# Minibinder replacements against 3-demethylubiquinone-9 3-methyltransferase

The target was 3-demethylubiquinone-9 3-methyltransferase from Alphaproteobacteria, possibly a single domain of it.

Target sequence: MSDIINPCLWFDGQAEEAAHFYASLLPDSHVDAVNRAPADFPDGRKGDVLTVEFTLAGRPFVGLNGGPLFKFNEAVSFQIHCKDQEEVDRLSNALSAIPEAEQCGWVKDKFGLSWQIVPEVLLRLMKASDPGKAQRVMEAMLTMKRIDIAAIERAAEEGHSMNEAARSSMGVE

Starting minibinder: MSSGLSGEEARNRRRIREIIIKMLEKLERKKKEVDDDDDMDDEEREKKRRKLLLQMNFLMIMLALLQ

Folding the sequences together gives this model.
Amino acid sequence: MSDIINPCLWFDGQAEEAAHFYASLLPDSHVDAVNRAPADFPDGRKGDVLTVEFTLAGRPFVGLNGGPLFKFNEAVSFQIHCKDQEEVDRLSNALSAIPEAEQCGWVKDKFGLSWQIVPEVLLRLMKASDPGKAQRVMEAMLTMKRIDIAAIERAAEEGHSMNEAARSSMGVE
Amino acid sequence: MSSGLSGEEARNRRRIREIIIKMLEKLERKKKEVDDDDDMDDEEREKKRRKLLLQMNFLMIMLALLQ
């Protein structure tokens, strides 16, 4: 048996579509069961998909077609830890449906669910940095929608050159 | 150097934490300006508040990781 706590995600009719979509993006992921309504219900009819059991990255999930009453918001989100820029880009391209919701690696998908797409190198970079490098990495991160690994690595290193150039051009000590 | 933080590592973490706190204070002032702007419509205000809150969330996570 798997974990004793399984996320249950509320959809307005799109639970099966969403389950297949997410399972197509992540390793060890698949739709396990599609359960149909045994009778009519307020937002659907007998035979309509009511719940979907699916697995994402080895973890069991449930999708529920609960109707239009509830909508996802940023109070709940799922973090994906990416090994490189190719994974960040692939997942961001696939998941981000609302460009104005992108910030610091956060995306909102076409069902309204929030995800955080985070490169593993960010943590290592912050732990290995002196204060100047850490500040520049954080400043770069605050300007980003999608996290760009090369950009935060460049920001970490550009301070030495930019400080020298700024002092020269402005005559500042 | 022992198994704990070196003197230099401890000084670096202290300085970084101070930087993060200053950055959070700046974002908090920006959020207050957005909250208090009577000329901004509700949709624009919520969009700006969301951006600032996510930026602050990132910084708070970094602060906790660099304890």

All structures and binding effects here were computed rather than measured, and may be mistaken.

## The two binder helices

The first candidate, p.Asn12Ile with p.Gln55His, scored far below the starting design, which remained the incumbent. Binder Asn12, in helix 1, had rested on target Pro131. Binder Gln55, in helix 2, had touched target Gln103 and Leu142 and hydrogen-bonded to the Leu142 backbone. The candidate could not be placed reliably, so neither replacement could be singled out.

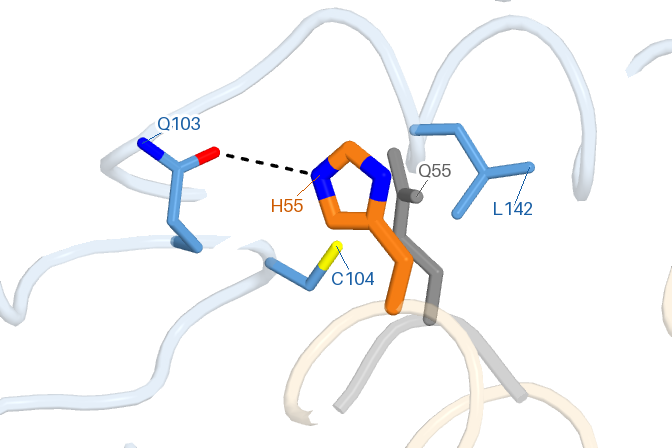
The p.Gln55His replacement near target Gln103, Cys104 and Leu142, with the old side chain gray, the new one orange and target residues blue. These views use one predicted model apiece and draw its polar contacts as dashes; some don't hold up in repeat predictions, and the text doesn't count them.

With p.Leu54Ala, the candidate scored level with the incumbent and was set aside. Binder Leu54 had lain against target Gln103 and Trp106, whereas alanine reached only Gln103, and binder Gln55 lost its own Gln103 contact. Leucine's bulk appeared dispensable here.

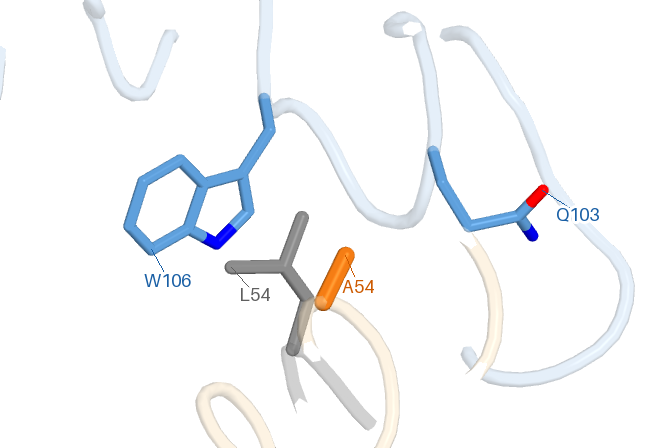
The p.Leu54Ala replacement beside target Gln103 and Trp106.

The replacement p.Lys47Arg was computed to be favorable and gave a new incumbent. Binder Lys47, in helix 2, had grazed target Glu100, and arginine kept the positive charge but found no lasting partner. The contacts did not explain the gain.

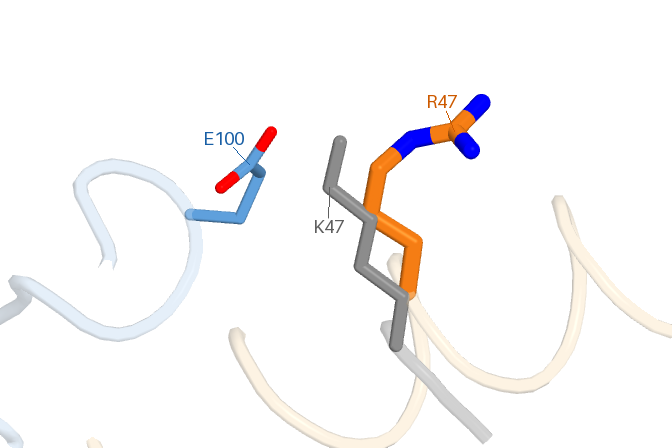
The p.Lys47Arg replacement near target Glu100.

Pairing p.Ile19Phe with p.Leu54Pro scored far below the incumbent. Binder Ile19 had packed against target Pro131 and Gln135, and binder Leu54 against Gln103 and Trp106, but no dependable binding mode emerged for the candidate. Proline lacks the backbone NH that a helix needs and may have distorted helix 2, although the larger phenylalanine could also have contributed.

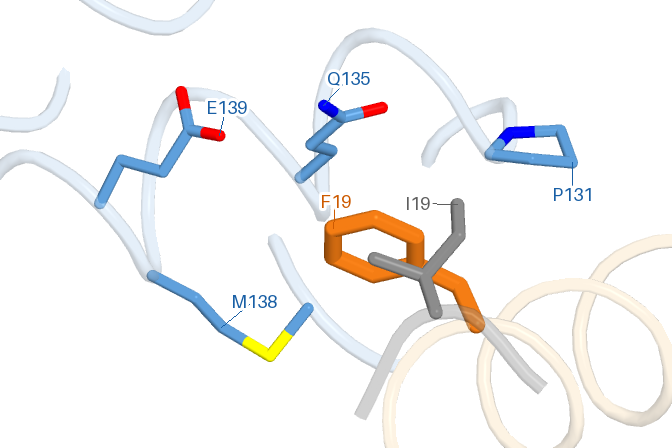
The p.Ile19Phe replacement near target Pro131, Gln135, Met138 and Glu139.

## Target strands and the Lys127 region

A candidate carrying p.Arg15Glu and p.Ile61Gln scored far above the incumbent and took its place. Binder position 15 stayed against target Pro131 despite the reversed charge. Binder Ile61 had only brushed the target strand residues Gln79 and Gln116, while glutamine hydrogen-bonded to both. Matching an amide to these polar partners plausibly helped, though neither replacement was tested alone.

Elsewhere, binder Ile16 gained contact with target Asp130, and binder Arg50 packed against Glu74 and bonded to the Ala101 backbone. Binder Met23 lost touch with target Glu139.

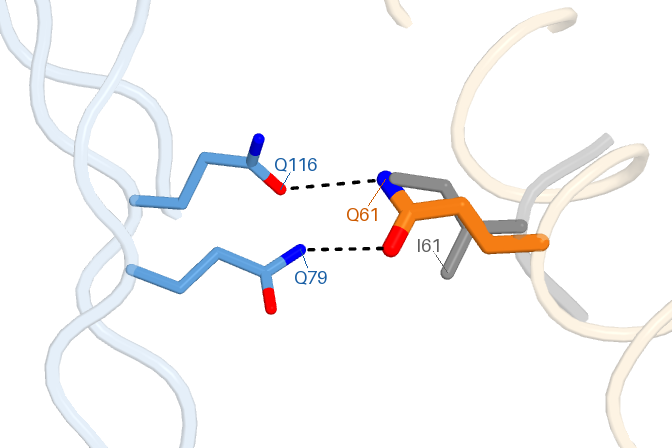
The p.Ile61Gln replacement beside target Gln79 and Gln116.

Next, p.Arg13His made no appreciable difference and was not retained. Binder Arg13 had skimmed target Lys127, and histidine formed a hydrogen bond to that residue's backbone. Binder Ile16 meanwhile lost target Asp130, which may have offset the new bond.

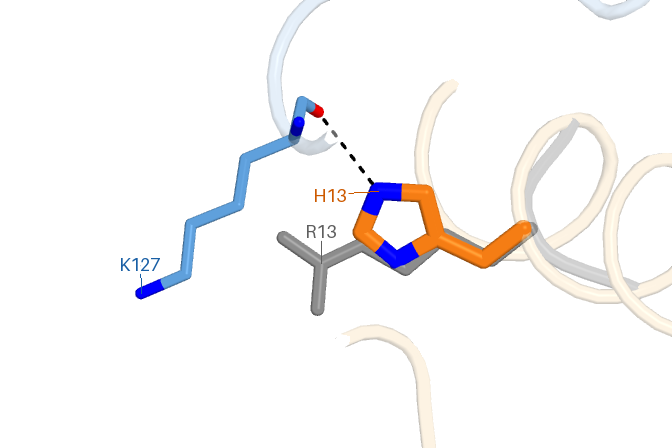
The p.Arg13His replacement beside target Lys127.

## The surface around target Met138

Together, p.Met23Phe, p.Arg50Lys, p.Gln55Tyr and p.Leu65Arg were computed to be strongly unfavorable. In the incumbent, binder Met23 covered target Met138, Arg50 formed a salt bridge with target Glu74, Gln55 bonded to the target Leu142 backbone, and Leu65 lay on target Leu123 and Lys127. Bulky rings, or a positive charge next to Lys127, might have upset this fit, but the modelled complex was too uncertain to say.

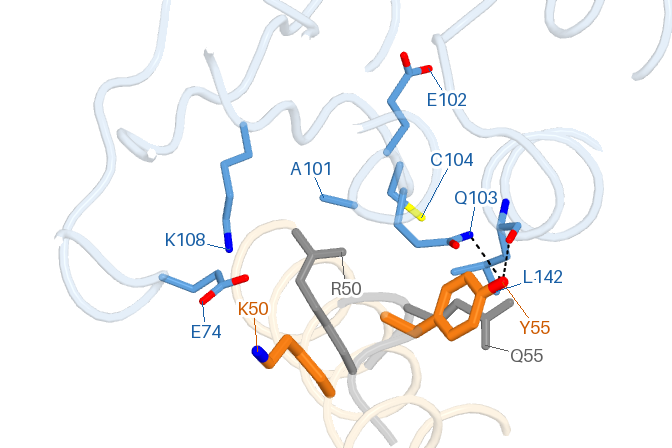
The p.Gln55Tyr and p.Arg50Lys replacements near target Glu74, Ala101, Gln103 and Leu142.

The combination of p.Met23Ser and p.Leu59Glu scored well below the incumbent, a large drop. Binder Met23 had packed on target Met138, but the short serine only grazed Met138 and Leu142. Glutamate occupied binder Leu59's place against those same nonpolar residues, and binder Ile19 lost target Pro131. The likely costs were thinner hydrophobic cover and a carboxylate partly shielded from water.

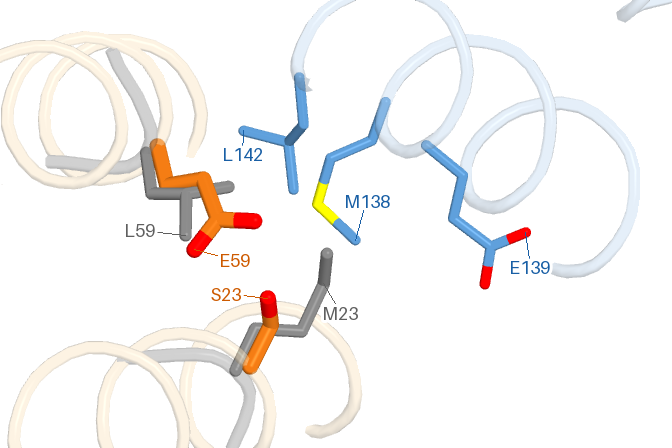
The p.Leu59Glu and p.Met23Ser replacements near target Met138, Glu139 and Leu142.

Combining p.Arg13Ser, p.Ile16Phe, p.Leu54Ala and p.Leu59Asn was computed to be highly unfavorable. No trustworthy placement showed what became of binder Arg13 near target Lys127, or of binder Ile16 on Asp130, Pro131 and Ala134. Alanine at binder position 54 had been tolerated earlier. Losing binder Leu59 from target Met138 and Leu142 was one plausible cause, as was crowding by phenylalanine.

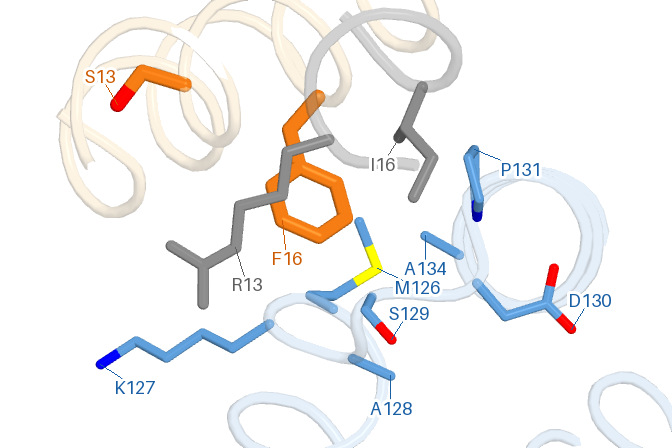
The p.Ile16Phe and p.Arg13Ser replacements near target Lys127, Asp130, Pro131 and Ala134.

## The target loop at Asp130 and its neighbors

On its own, p.Ile16Thr scored about even with the incumbent, which stayed. Binder Ile16 had packed against target Asp130, Pro131 and Ala134, while the smaller threonine touched these lightly, along with Met126 and Met138. Close packing there seemed unnecessary.

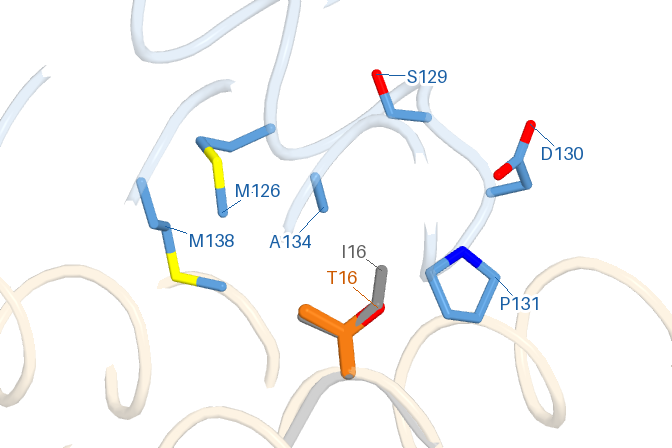
The p.Ile16Thr replacement near target Met126, Asp130, Pro131, Ala134 and Met138.

The candidate with p.Arg13His, p.Ile16Thr, p.Ile21Val and p.Asn57Asp scored above the incumbent, and all four replacements were carried forward. Binder His13 again bonded to the target Lys127 backbone, Thr16 made light contacts, and position 21 had no steady target partner before or after. Binder Asn57 had only skimmed target Trp106 and Gln116, whereas aspartate hydrogen-bonded to Trp106, whose indole NH suits a carboxylate acceptor. Binder Asn12 also gained target Asp130.

Since His13 and Thr16 had each been neutral alone, Asp57 was an appealing explanation. Val21 or a joint effect could not be excluded.

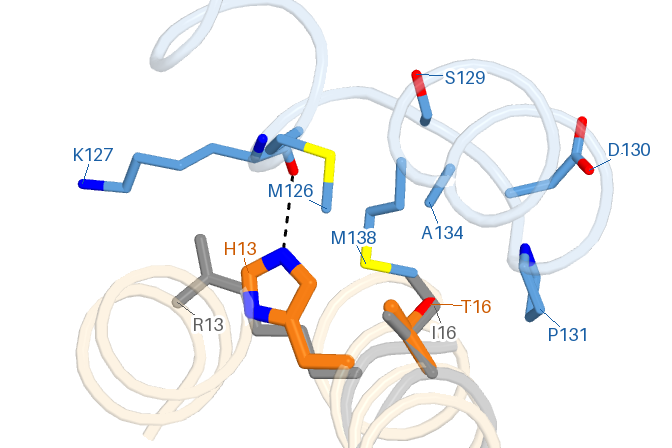
The p.Ile16Thr and p.Arg13His replacements near target Met126, Lys127, Asp130 and Pro131.

The set p.His13Met, p.Arg50Ser, p.Met62Tyr and p.Leu66Ile scored far below the new incumbent. Binder Met13 gave up the bond to target Lys127, and Ser50 lost arginine's hold on Glu74 and Ala101. Binder Leu66 had packed on target Met126 and Lys127, but isoleucine only brushed Met126. Tyrosine at binder position 62 kept methionine's contact with target Met126, bonded to its backbone, and reached Ala134 and Met138.

Other contacts shifted too, including binder Phe58 leaving target Leu142. Tyrosine's added contacts evidently did not rescue the set, and its own effect remained unknown.

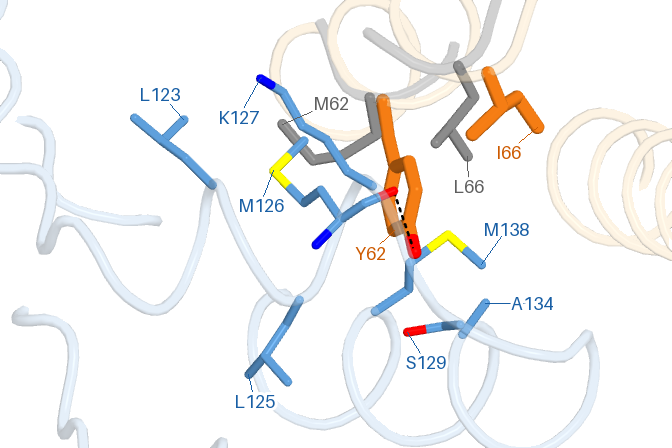
The p.Met62Tyr and p.Leu66Ile replacements near target Met126, Lys127, Ala134 and Met138.

## Helix 2, from target Glu74 to Lys127

Introducing p.Arg50Tyr and p.Leu54Met was computed to be roughly neutral, leaving the incumbent in place. Binder Arg50 had formed a salt bridge with target Glu74 and a backbone bond to Ala101, but also sat near the like-charged Lys108. Tyrosine packed on Glu74 and Ala101 and hydrogen-bonded to Glu74. Binder Met54 kept leucine's contacts with target Gln103 and Trp106 and added Glu74.

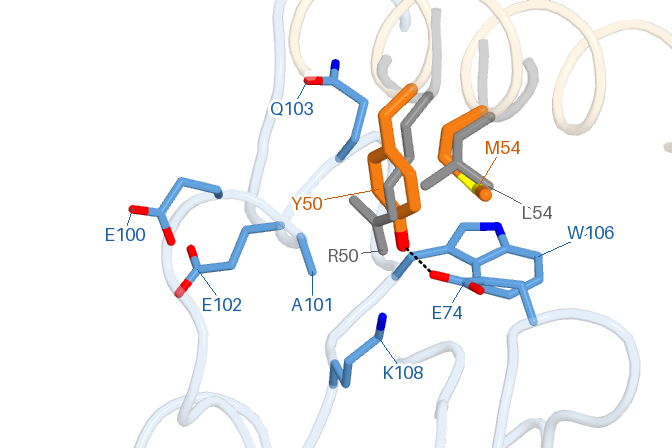
The p.Arg50Tyr and p.Leu54Met replacements near target Glu74, Ala101, Gln103 and Trp106.

The single replacement p.Arg50Leu scored on a par with the incumbent and was not adopted. Leucine packed on target Glu74 and Ala101 without arginine's polar bonds, and binder Arg47 gained contact with target Glu100. The salt bridge thus seemed expendable, perhaps because removing the charge also relieved repulsion from target Lys108.

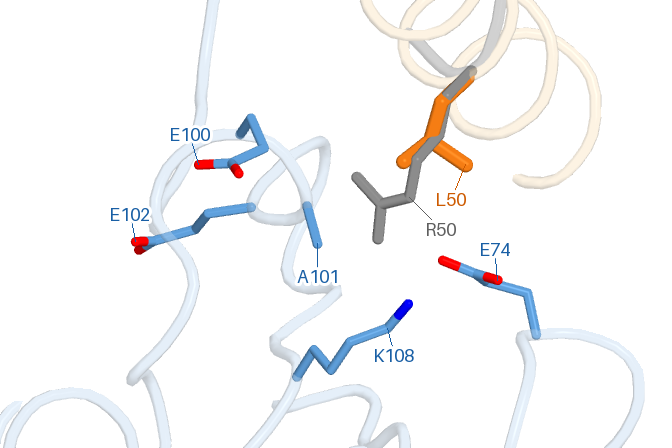
The p.Arg50Leu replacement near target Glu74, Glu100, Ala101 and Lys108.

For p.Leu65Trp, the computed effect was unfavorable. Tryptophan lay on target Leu123 and Lys127 just as binder Leu65 had, but binder Leu66 lost Lys127 and binder Asn12 lost Asp130. The large ring may have nudged its neighbors away without gaining a new partner.

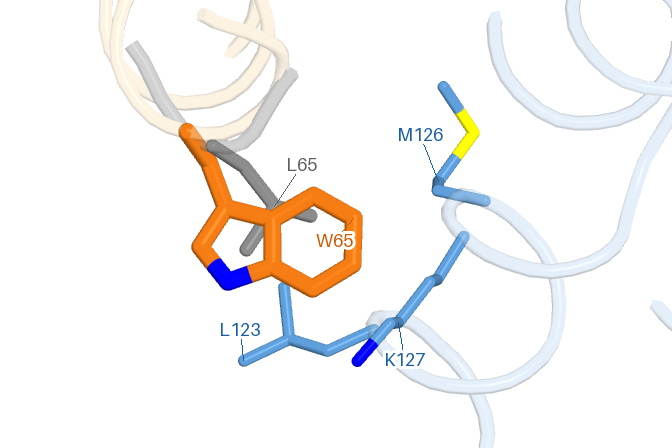
The p.Leu65Trp replacement beside target Leu123, Met126 and Lys127.

The candidate p.Arg50His scored neither clearly above nor below the incumbent, and arginine was kept. Histidine exchanged the salt bridge for a hydrogen bond to target Glu74 and still packed on Ala101. Binder position 50 apparently accepted varied chemistry that reached this patch.

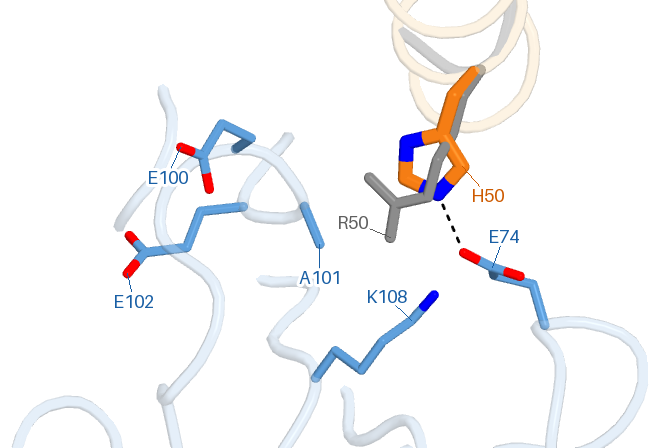
The p.Arg50His replacement near target Glu74, Ala101 and Lys108.

A candidate with p.Ile19Thr, p.Ile20His, p.Leu54Phe and p.Asp57Asn scored far below the incumbent. Binder Ile19 had rested on target Pro131 and Gln135, Ile20 on Met138, Leu54 on Gln103 and Trp106, and Asp57 had bonded to Trp106. No credible complex was obtained. Making both isoleucines polar could have weakened the hydrophobic face of helix 1, but the four effects were inseparable.

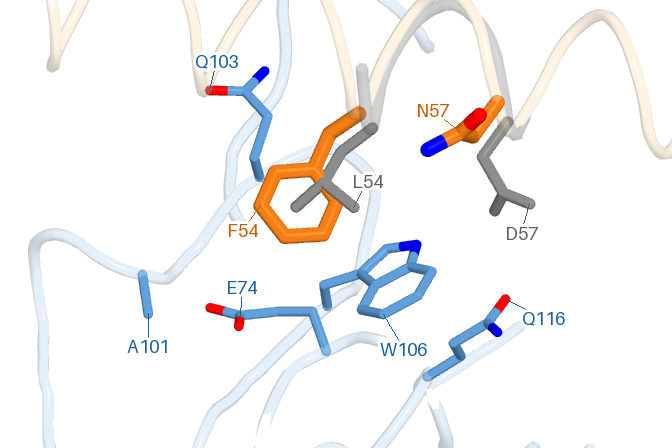
The p.Leu54Phe and p.Asp57Asn replacements near target Gln103, Trp106 and Gln116.

The pair p.Arg50Ala and p.Gln55Arg was computed to be unfavorable. Binder Arg55 preserved glutamine's contacts with target Gln103 and Leu142, including the backbone bond, whereas Ala50 no longer engaged Glu74 or Ala101. Binder Lys51 also lost target Gln103, and binder Asn12 lost Asp130. Alanine may have been too short, although a cost from Arg55 remained possible.

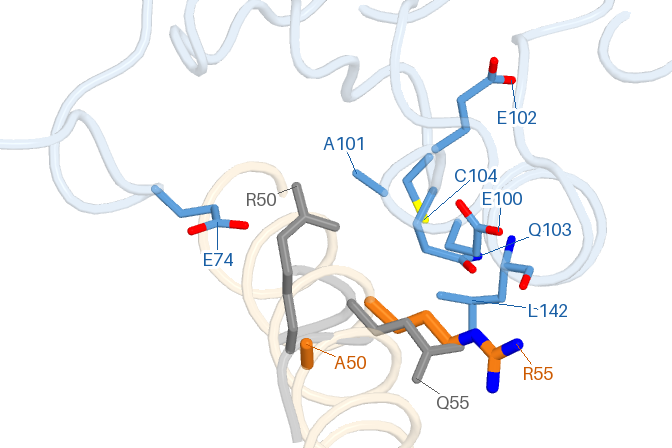
The p.Gln55Arg and p.Arg50Ala replacements near target Glu74, Ala101, Gln103 and Leu142.

## What the target wanted from a binder

The best design overall carried p.Arg13His, p.Arg15Glu, p.Ile16Thr, p.Ile21Val, p.Lys47Arg, p.Asn57Asp and p.Ile61Gln. It scored far above the start, and its interface was predicted with confidence.

Final minibinder: MSSGLSGEEARNHRETREIIVKMLEKLERKKKEVDDDDDMDDEERERKRRKLLLQMDFLMQMLALLQ

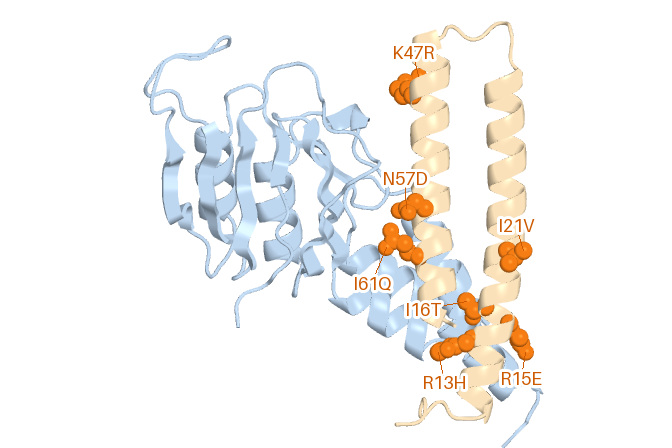
The final complex, with the target pale blue, the binder pale orange and side chains that differ from the start as orange spheres.

The predictions favored a hydrophobic center, with binder Ile20, Met23, Phe58 and Leu59 over target Met138 and, for the latter two, Leu142. Binder Ile19 covered target Pro131, while Met62, Leu65 and Leu66 lay along target Leu123, Met126 and Lys127. Most of this support came from contacts and combined replacements, and Phe58 was never varied.

Beside that center, the predictions favored hydrogen-bonding side chains: binder Gln61 for target Gln79 and Gln116, Asp57 for target Trp106, and Gln55 for the target Leu142 backbone. Gln61 and Asp57 each arrived with other replacements, so their individual worth was inferred. Binder position 50 accepted arginine, leucine, histidine or tyrosine, all long enough to reach the target, and positions 13, 16 and 54 allowed some variation.

The predictions argued against tryptophan at binder position 65. Less directly, they disfavored polar residues in the hydrophobic center, proline within helix 2, and very short side chains at position 50.